Editing an antibody against a Maritalea DUF2218 protein

A lone tryptophan, flanked by acidic residues, marks a loop near the end of this target, a DUF2218 domain-containing protein from Maritalea. The starting antibody Fv lay across that loop and the neighbouring strands. All structures and binding effects here were computed, not measured.

Target: MKRSTAIFKTEKGERYLGQLVKHFAHKIDAAYEGDKGYIKFEFGTVNLNADHQGLNMLIDALDQEALDRTKKVTENHLVRFAFREELESLDWEDFSFNA

Starting Fv: VH: QVQLVQSGAEVKKPGSSVKVSCKASGGILNSLGVGWVRQAPGQGLEWVGSVNPVFNVANYARKFQGRVTITADKSSNIAYMELTSLRFEDTAVYYCARRERNKKKKSSTRNYSYLGVWGQGTTVTVSS VL: QSALTQPPSASGSPGQSVTISCTGTYNEVKDYDYISWYQQHAGKVPKLMIFEASTRPSGVPDRFSGSKSGNTASLTVSGLQAEDEADYYCSSYEKTNNDWVFGGGTKLTVL

Predicted structure:
């Protein structure tokens, strides 16, 4: 069990949350309501929460390879959606042994 | 301007549990939340773990895995650390500290927070 | 055992400079800027002095400086004053174990 968190500091957190979930929702289990959402990839799950500080993300995955893959997919899409804010990457904080 | 105020000193017997609170005042807990650090008498600083208050998920130091529970209540601006199965060696001052990130960095580099604001500490004494 | 090694003590006379080292077991100090430094006076709470190896937070005197060379970070206190007598800890996030670590601490004595 592997877990990681990140935040994208932005005033548009709810907007990016919606964009990110909508992009995946027609093919995989993904949904959002207001300021909260999720994306269930085959390899990992992303939980999303928008607040005044920005878009908060939590990834759960079975192993390190799956964690890294989930980070990469999530980050790459968000970087593309947030090109006007010049987002280059996210600061992922990996959890120790605990899930 | 943010201050962290911790609950008062505790005297506990071996095998019992203690729950320390840490309330932010003059501001709110940020998305990074707080970390917990302890210091046994005459000893150095030791990491216990942290909590993300948005998801209320904790990241524990390996030494404490299975004995510690760290939580946050974002609505009340309070974080908690509970340590169970207390031993004499758990006698220490327990600090909470707000985790911070460099606000001036434009690009997202690999960053791990630093501890910018510290609570006053809570003395926990384990004695029979 | 800590992955960060500090000397247990250091000393200097008023007005002199003292350097406290912090050497990593792994290459995190060399490869990254994770190092922070904390000052703790006897009976007091720790205070952040340096973050990201060399950055001084607002309110910390500029006679405190941080640097690194290879896998060793250094805290330098120039113009040493009596109030600088304290314990000093380096800290880093250990990427290998996804864990925070502190050095063992250095007691700085002002002679």
């Amino acid at each position: 069990m592997k877990r990681s968190t990140a935040i994208f500091k932005t005033e548009k957190g709810e907007r990016y949350l919606g964009q990110l979930v909508k992009h995946f929702a027609h093919k995989i289990d993904a949904a959002y309501e207001g300021d909260k959402g999720y994306i269930k990839f085959e390899f990992g799950t992303v939980n999303l929460n928008a607040d005044h500080q920005g878009l908060n993300m939590l990834i759960d995955a079975l192993d390190q390879e799956a964690l890294d893959r989930t980070k990469k997919v999530t980050e790459n899409h968000l970087v593309r959606f947030a090109f006007r804010e010049e987002l280059e990457s996210l600061d992922w904080e990996d959890f120790s042994f605990n899930a | 301007q943010v201050q962290l105020v911790q609950s008062g000193a505790e005297v506990k017997k071996p095998g019992s549990s203690v729950k320390v609170s840490c309330k932010a005042s003059g501001g709110i807990l940020n998305s990074l939340g707080v970390g917990w650090v302890r210091q046994a008498p005459g000893q150095g600083l030791e990491w216990v773990g942290s909590v993300n208050p948005v998801f209320n998920v904790a990241n524990y130091a390996r030494k404490f895995q299975g004995r510690v529970t760290i939580t946050a209540d974002k609505s009340s601006n309070i974080a908690y650390m509970e340590l169970t199965s207390l031993r004499f060696e758990d006698t220490a001052v327990y600090y909470c500290a707000r985790r911070e990130r460099n606000k001036k960095k434009k690009s997202s580099t690999r960053n791990y927070s630093y501890l910018g604001v510290w609570g006053q500490g809570t003395t926990v004494t384990v004695s029979s | 055992q800590s992955a960060l090694t500090q000397p247990p003590s250091a000393s200097g006379s008023p007005g002199q400079s003292v350097t406290i080292s912090c050497t990593g077991t792994y290459n995190e100090v060399k490869d990254y800027d994770y190092i922070s430094w904390y000052q703790q006076h006897a009976g007091k709470v720790p205070k952040l002095m340096i973050f990201e190896a060399s950055t001084r937070p607002s309110g910390v005197p500029d006679r405190f400086s941080g640097s690194k060379s290879g896998n060793t970070a250094s805290l330098t206190v120039s113009g040493l004053q009596a109030e600088d007598e304290a314990d000093y800890y380096c800290s880093s996030y250990e990427k290998t174990n996804n864990d925070w670590v502190f050095g063992g601490g250095t007691k700085l004595t002002v002679l």

Numbering is sequential along each chain. Antibody residues are labelled heavy or light, and all others are the target's. Each trial was compared with the parent sequence, the best design so far.

Trial 1 paired heavy N30D, where the asparagine grazed Q53, with heavy A58L, where the alanine grazed F95. Introduced into the parent sequence, they produced a large predicted loss in binding. No reliable pose emerged to explain it.

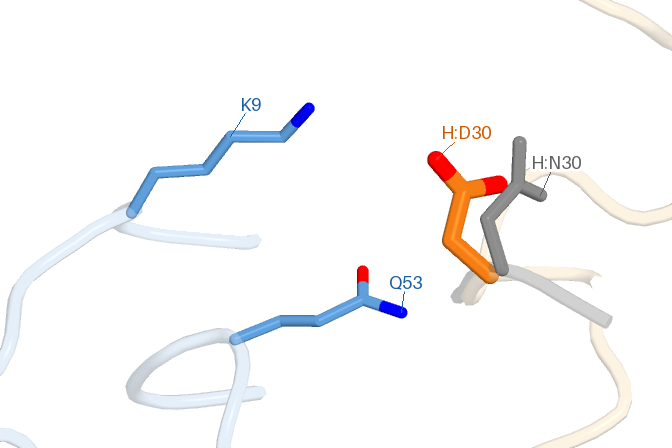
Heavy N30D near target K9 and Q53, with the old side chain gray, the new one orange and target residues blue. Each close-up shows one of several predicted models, with close polar atoms joined by dashes; some don't hold up in repeat predictions, and the text doesn't count them.

Trial 2 combined heavy R101F with light Y93K, T96N and N97T. The CDR-H3 arginine brushed I7 and D91, the tyrosine hydrogen-bonded to the D94 backbone, the threonine had no steady contact, and the asparagine brushed S96. These edits tightened predicted binding and were carried forward. Heavy F101 settled against I7, light K93 kept the D94 bond, and light T97 bonded backbone to backbone with F97. A ring plausibly suited nonpolar I7, though the credit was shared.

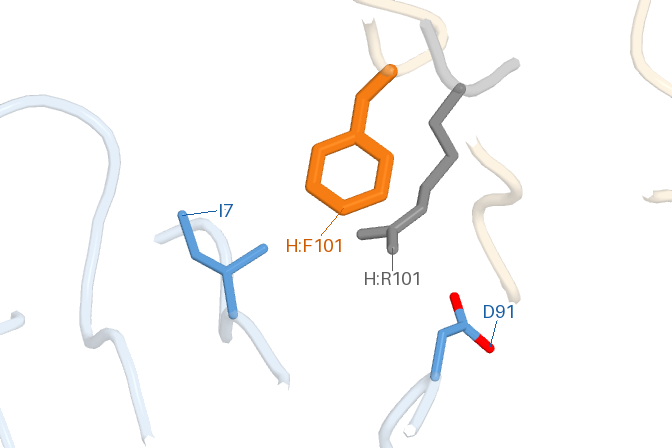
Heavy R101F with target I7 and D91.

Trial 3 made heavy V57E and light Y34S, K93Y and N98P. The CDR-H2 valine lay against R3, L58 and F95, the tyrosine skimmed W92, the lysine bonded to D94, and the asparagine to F95 and S96. What this set did, basically, was sharply reduce predicted binding. Heavy E57 formed a salt bridge with R3 but left L58, and those light-chain hydrogen bonds vanished. The new charge pair apparently could not compensate.

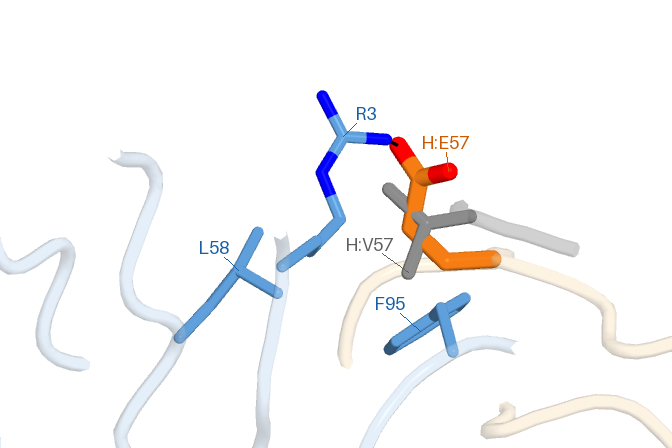
Heavy V57E with target R3, L58 and F95.

Trial 4 tried heavy F55Y and light N98Q. The CDR-H2 phenylalanine covered N47, L48, N49 and N56 through L58, while the asparagine bonded to F95 and S96. This variant was a much weaker predicted binder. The tyrosine hydrogen-bonded to the N47 and N56 backbones, but heavy V57 lost L58 and light Q98 had no steady partner. Accommodating the hydroxyl may have disturbed the neighbouring fit.

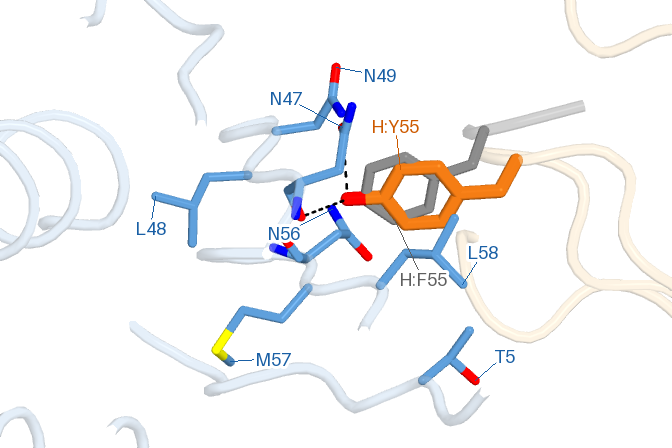
Heavy F55Y with target T5, N47 to N49 and N56 to L58.

Trial 5 joined heavy S31A, at a CDR-H1 serine bonded to D51 and Q53, with light Y34R, at the tyrosine skimming W92. The changes seemed to do nothing to predicted binding, and the parent sequence stayed. Alanine made only faint contacts and arginine no steady ones, suggesting that the serine's bonds were dispensable.

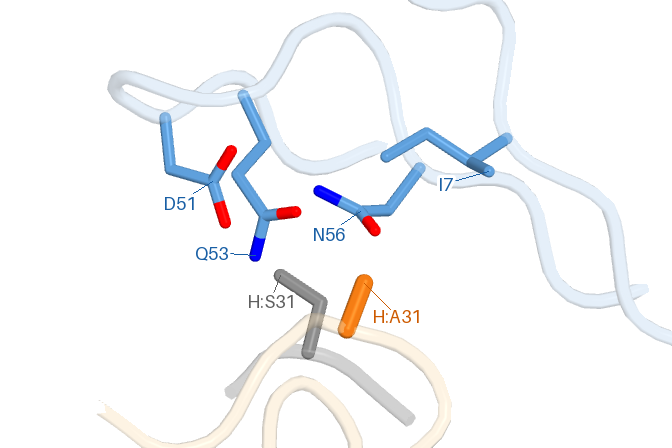
Heavy S31A with target I7, D51, Q53 and N56.

Trial 6 revisited heavy F55Y on the strands, now with light N96Y, where the asparagine brushed F97. Placed in the parent sequence, the pair shifted predicted binding very unfavorably. Heavy Y55 made the same backbone bonds, heavy V57 again lost L58, and light Y96 found no lasting contact. The repetition cast suspicion on the hydroxyl without isolating it.

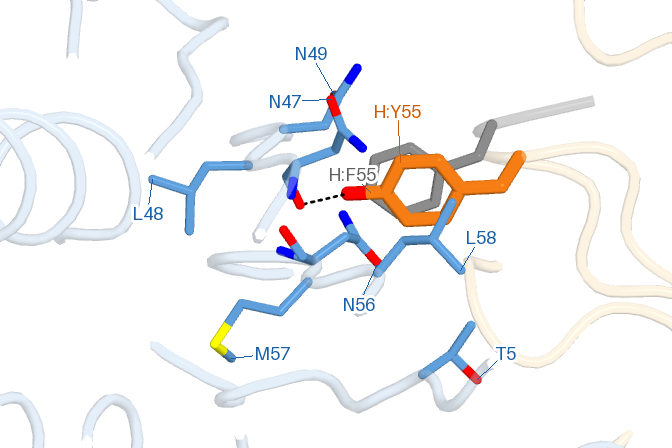
Heavy F55Y with target T5, N47 to N49 and N56 to L58.

Trial 7 replaced that phenylalanine through heavy F55P and added heavy S107L, at a serine resting on F8. Together they produced a large loss in modelled binding. The pose was too uncertain to read, though proline would remove the broad ring and constrain the loop.

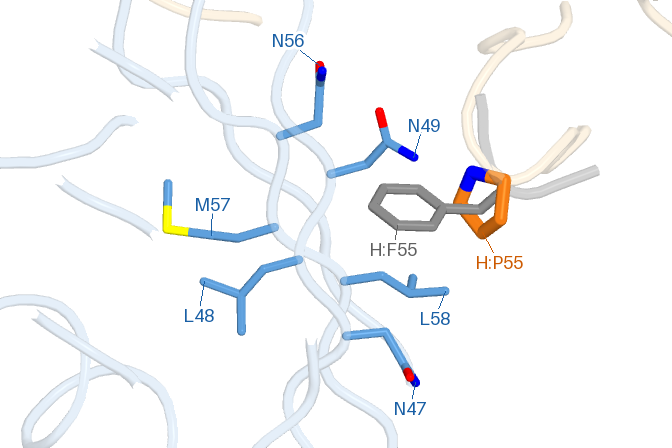
Heavy F55P with target N47 to N49 and N56 to L58.

Trial 8 made heavy K103E, at a CDR-H3 lysine close to K9, and light W100Y, at a tryptophan grazing E93. These mutations tightened predicted binding and were kept. Heavy E103 formed a salt bridge with K9, heavy F101 gained Q53, and light Y100 had no steady contact. Turning like charges into opposite ones was the likeliest explanation.

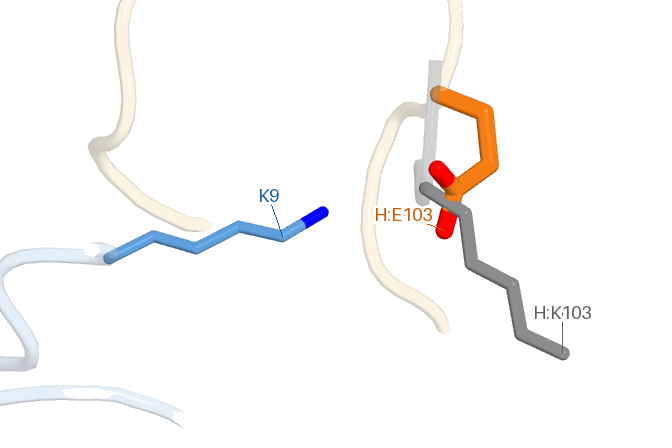
Heavy K103E with target K9.

Trial 9 combined heavy S31Y and Y112S with light K93Y and N96M. The serine bonded to D51 and Q53, the tyrosine lay on D91 and E93, the lysine bonded to D94, and the asparagine brushed F97. Their net effect was to reduce predicted binding. The pose moved, heavy Y31 took up I7, K9 and Q53, and heavy F101 lost I7 and Q53. The rings may have competed for space, while both edited light residues also lost contact.

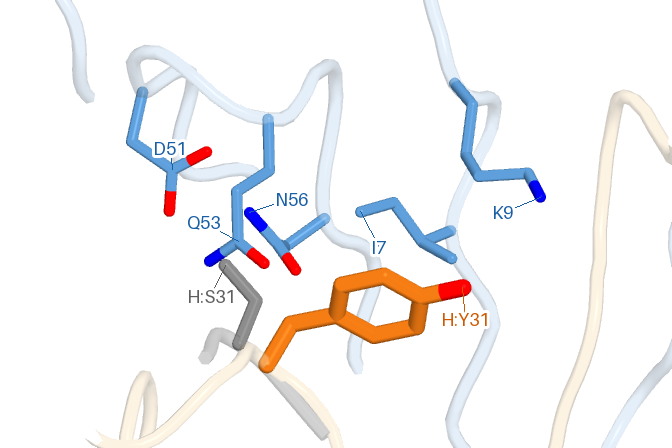
Heavy S31Y with target I7, K9, D51, Q53 and N56.

Trial 10 introduced heavy N111L in CDR-H3 and light E94L in CDR-L3, where neither old residue had a steady contact. The variant was a stronger predicted binder and became the parent sequence. Heavy L111 rested against K9 and bonded through its backbone to D91, while light L94 stayed unengaged. The heavy leucine may have suited the lysine's hydrocarbon stem, and removing glutamate may have eased repulsion from the acidic loop.

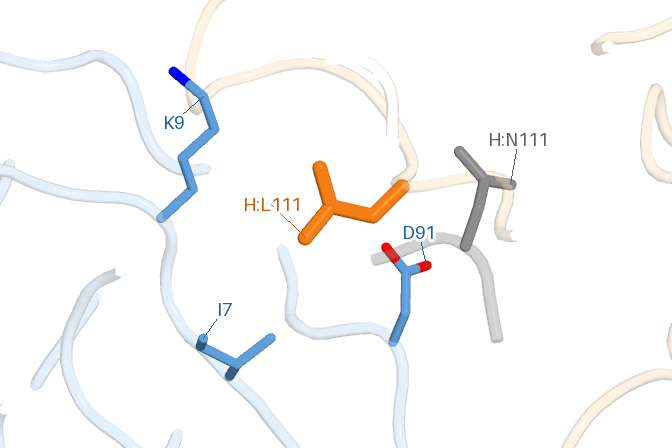
Heavy N111L with target I7, K9 and D91.

Trial 11 paired heavy F101R, where the ring covered I7, K9 and Q53, with light N98G, where the asparagine touched E93. The changes seemed to hurt predicted binding. Both replacements made only glancing contacts. This supported a role for the ring, although the glycine could have contributed.

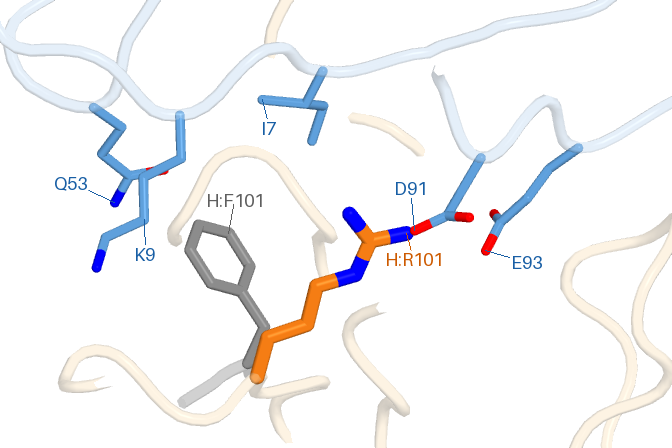
Heavy F101R with target I7, K9, Q53, D91 and E93.

Trial 12 made heavy N30D and L32F in CDR-H1, where the asparagine lay against Q53 and the leucine skimmed I7. The pair shifted predicted binding very unfavorably. Aspartate bonded to Q53 and phenylalanine leaned on I7, but heavy S31 lost its bond to D51, and heavy E103 its hydrogen bonds to K9 and Q53. Added charge or bulk may have unsettled these neighbours.

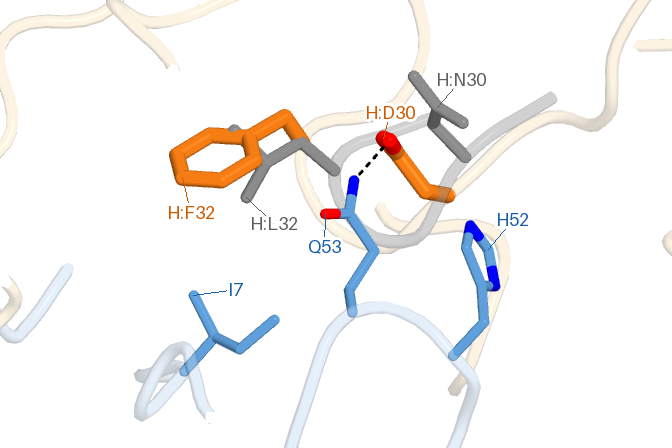
Heavy N30D and L32F with target I7, H52 and Q53.

Trial 13 combined heavy L32A, at the leucine skimming I7, with heavy F55M, at the ring on the strands. They produced a large loss in computed binding. Alanine lost touch with the target, while methionine kept most of the ring's partners but not M57. A flexible chain may have covered this surface less well.

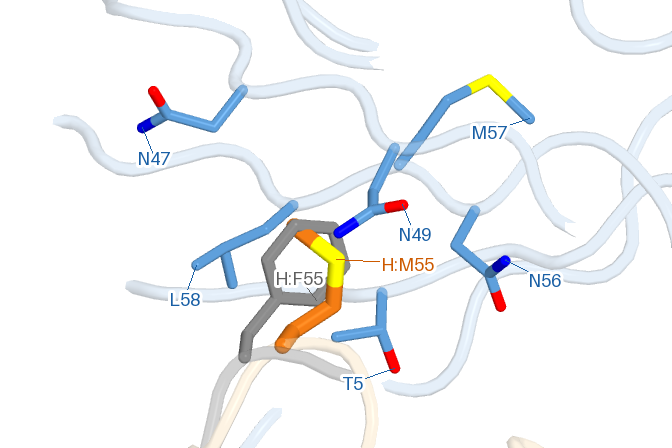
Heavy F55M with target T5, N47, N49 and N56 to L58.

Trial 14 made heavy N59M, R99H, T109A and R110H. The asparagine touched F95 and bonded to the S96 backbone, the threonine grazed D91, and the arginines formed salt bridges with E93 and D91, respectively. The mutations loosened predicted binding. The pose shifted, heavy H110 moved to T5, A6, I7 and N56, and the S96 bond and both bridges disappeared. Mostly uncharged histidines were probably poor partners for the acidic loop.

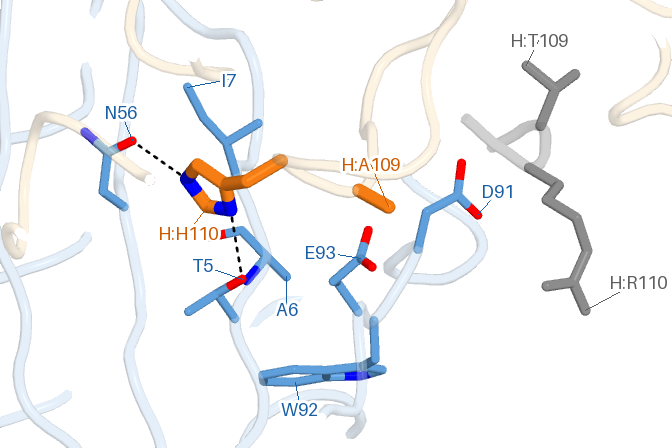
Heavy R110H and T109A with target T5 to I7, N56 and D91 to E93, the old binder laid onto the new pose.

Trial 15 tried heavy N52H, N59Q and S113M with light D99R. Heavy N59 held F95 and S96, while the others brushed T5, E93 and S96, respectively. Overall, they reduced predicted binding. Histidine lay against T5 and N56, glutamine bonded to the D94 backbone instead of S96, and heavy F101 lost Q53. The contacts did not single out a cause.

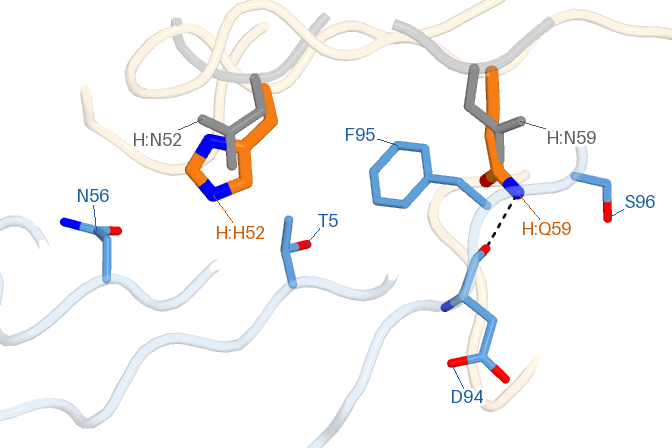
Heavy N59Q and N52H with target T5, N56 and D94 to S96.

Trial 16 paired heavy V57N, at the valine against R3 and F95, with heavy S107G, at a serine touching F8 and bonded to K9 and E85. This variant was a much weaker predicted binder. No trustworthy pose was obtained, so the loss of a nonpolar group or of the serine's hydroxyl remained only possible causes.

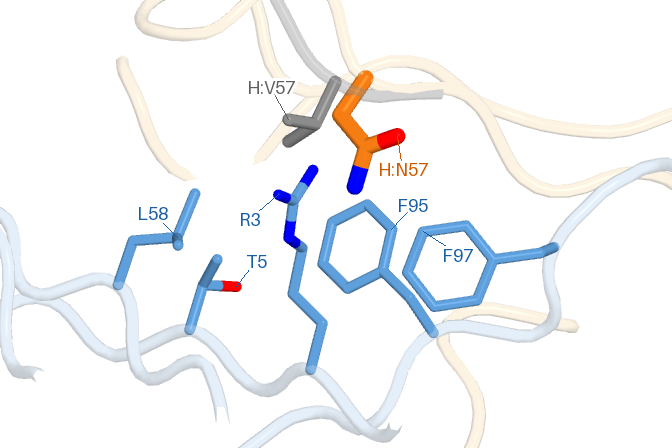
Heavy V57N with target R3, T5, L58, F95 and F97.

The best design came from trial 10, with predicted binding far better than the start and a confidently modelled interface. It carried heavy R101F, K103E and N111L and light Y93K, E94L, T96N, N97T and W100Y.

Final Fv: VH: QVQLVQSGAEVKKPGSSVKVSCKASGGILNSLGVGWVRQAPGQGLEWVGSVNPVFNVANYARKFQGRVTITADKSSNIAYMELTSLRFEDTAVYYCARREFNEKKKSSTRLYSYLGVWGQGTTVTVSS VL: QSALTQPPSASGSPGQSVTISCTGTYNEVKDYDYISWYQQHAGKVPKLMIFEASTRPSGVPDRFSGSKSGNTASLTVSGLQAEDEADYYCSSKLKNTNDYVFGGGTKLTVL

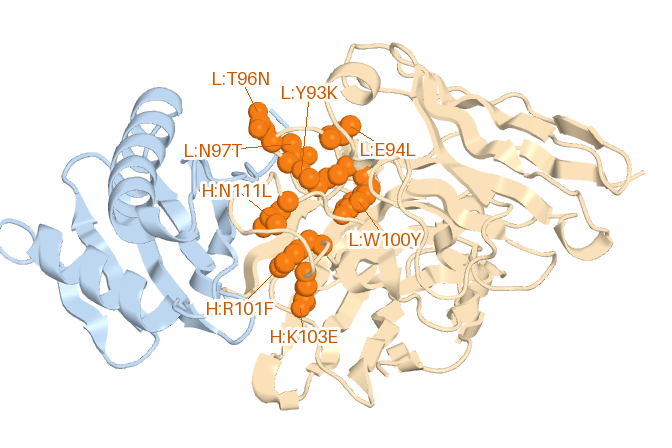
The final complex, with the target pale blue, the binder pale orange and side chains differing from the start as orange spheres.

No edit was tested alone, so the lessons are inferences. On the strands, the predictions favored phenylalanine at heavy 55 over N47, N49 and N56 to L58, with small, nonpolar heavy V57 and the short amide of heavy N59 against F95. Around I7, K9 and Q53, they favored aromatic heavy F101, acidic heavy E103 and aliphatic heavy L111, with the hydroxyl of heavy S107 nearby. The acidic loop suited positive charge, with heavy R99 and light K93 facing E93 and heavy R110 facing D91.

The predictions argued against tyrosine, methionine or proline at heavy 55, polar residues at heavy 57, aspartate at heavy 30, a bulky ring at heavy 31, and stripping positive charge from the acidic loop's partners. A new hydrogen bond or salt bridge was no guarantee of better predicted binding when neighbouring contacts were lost.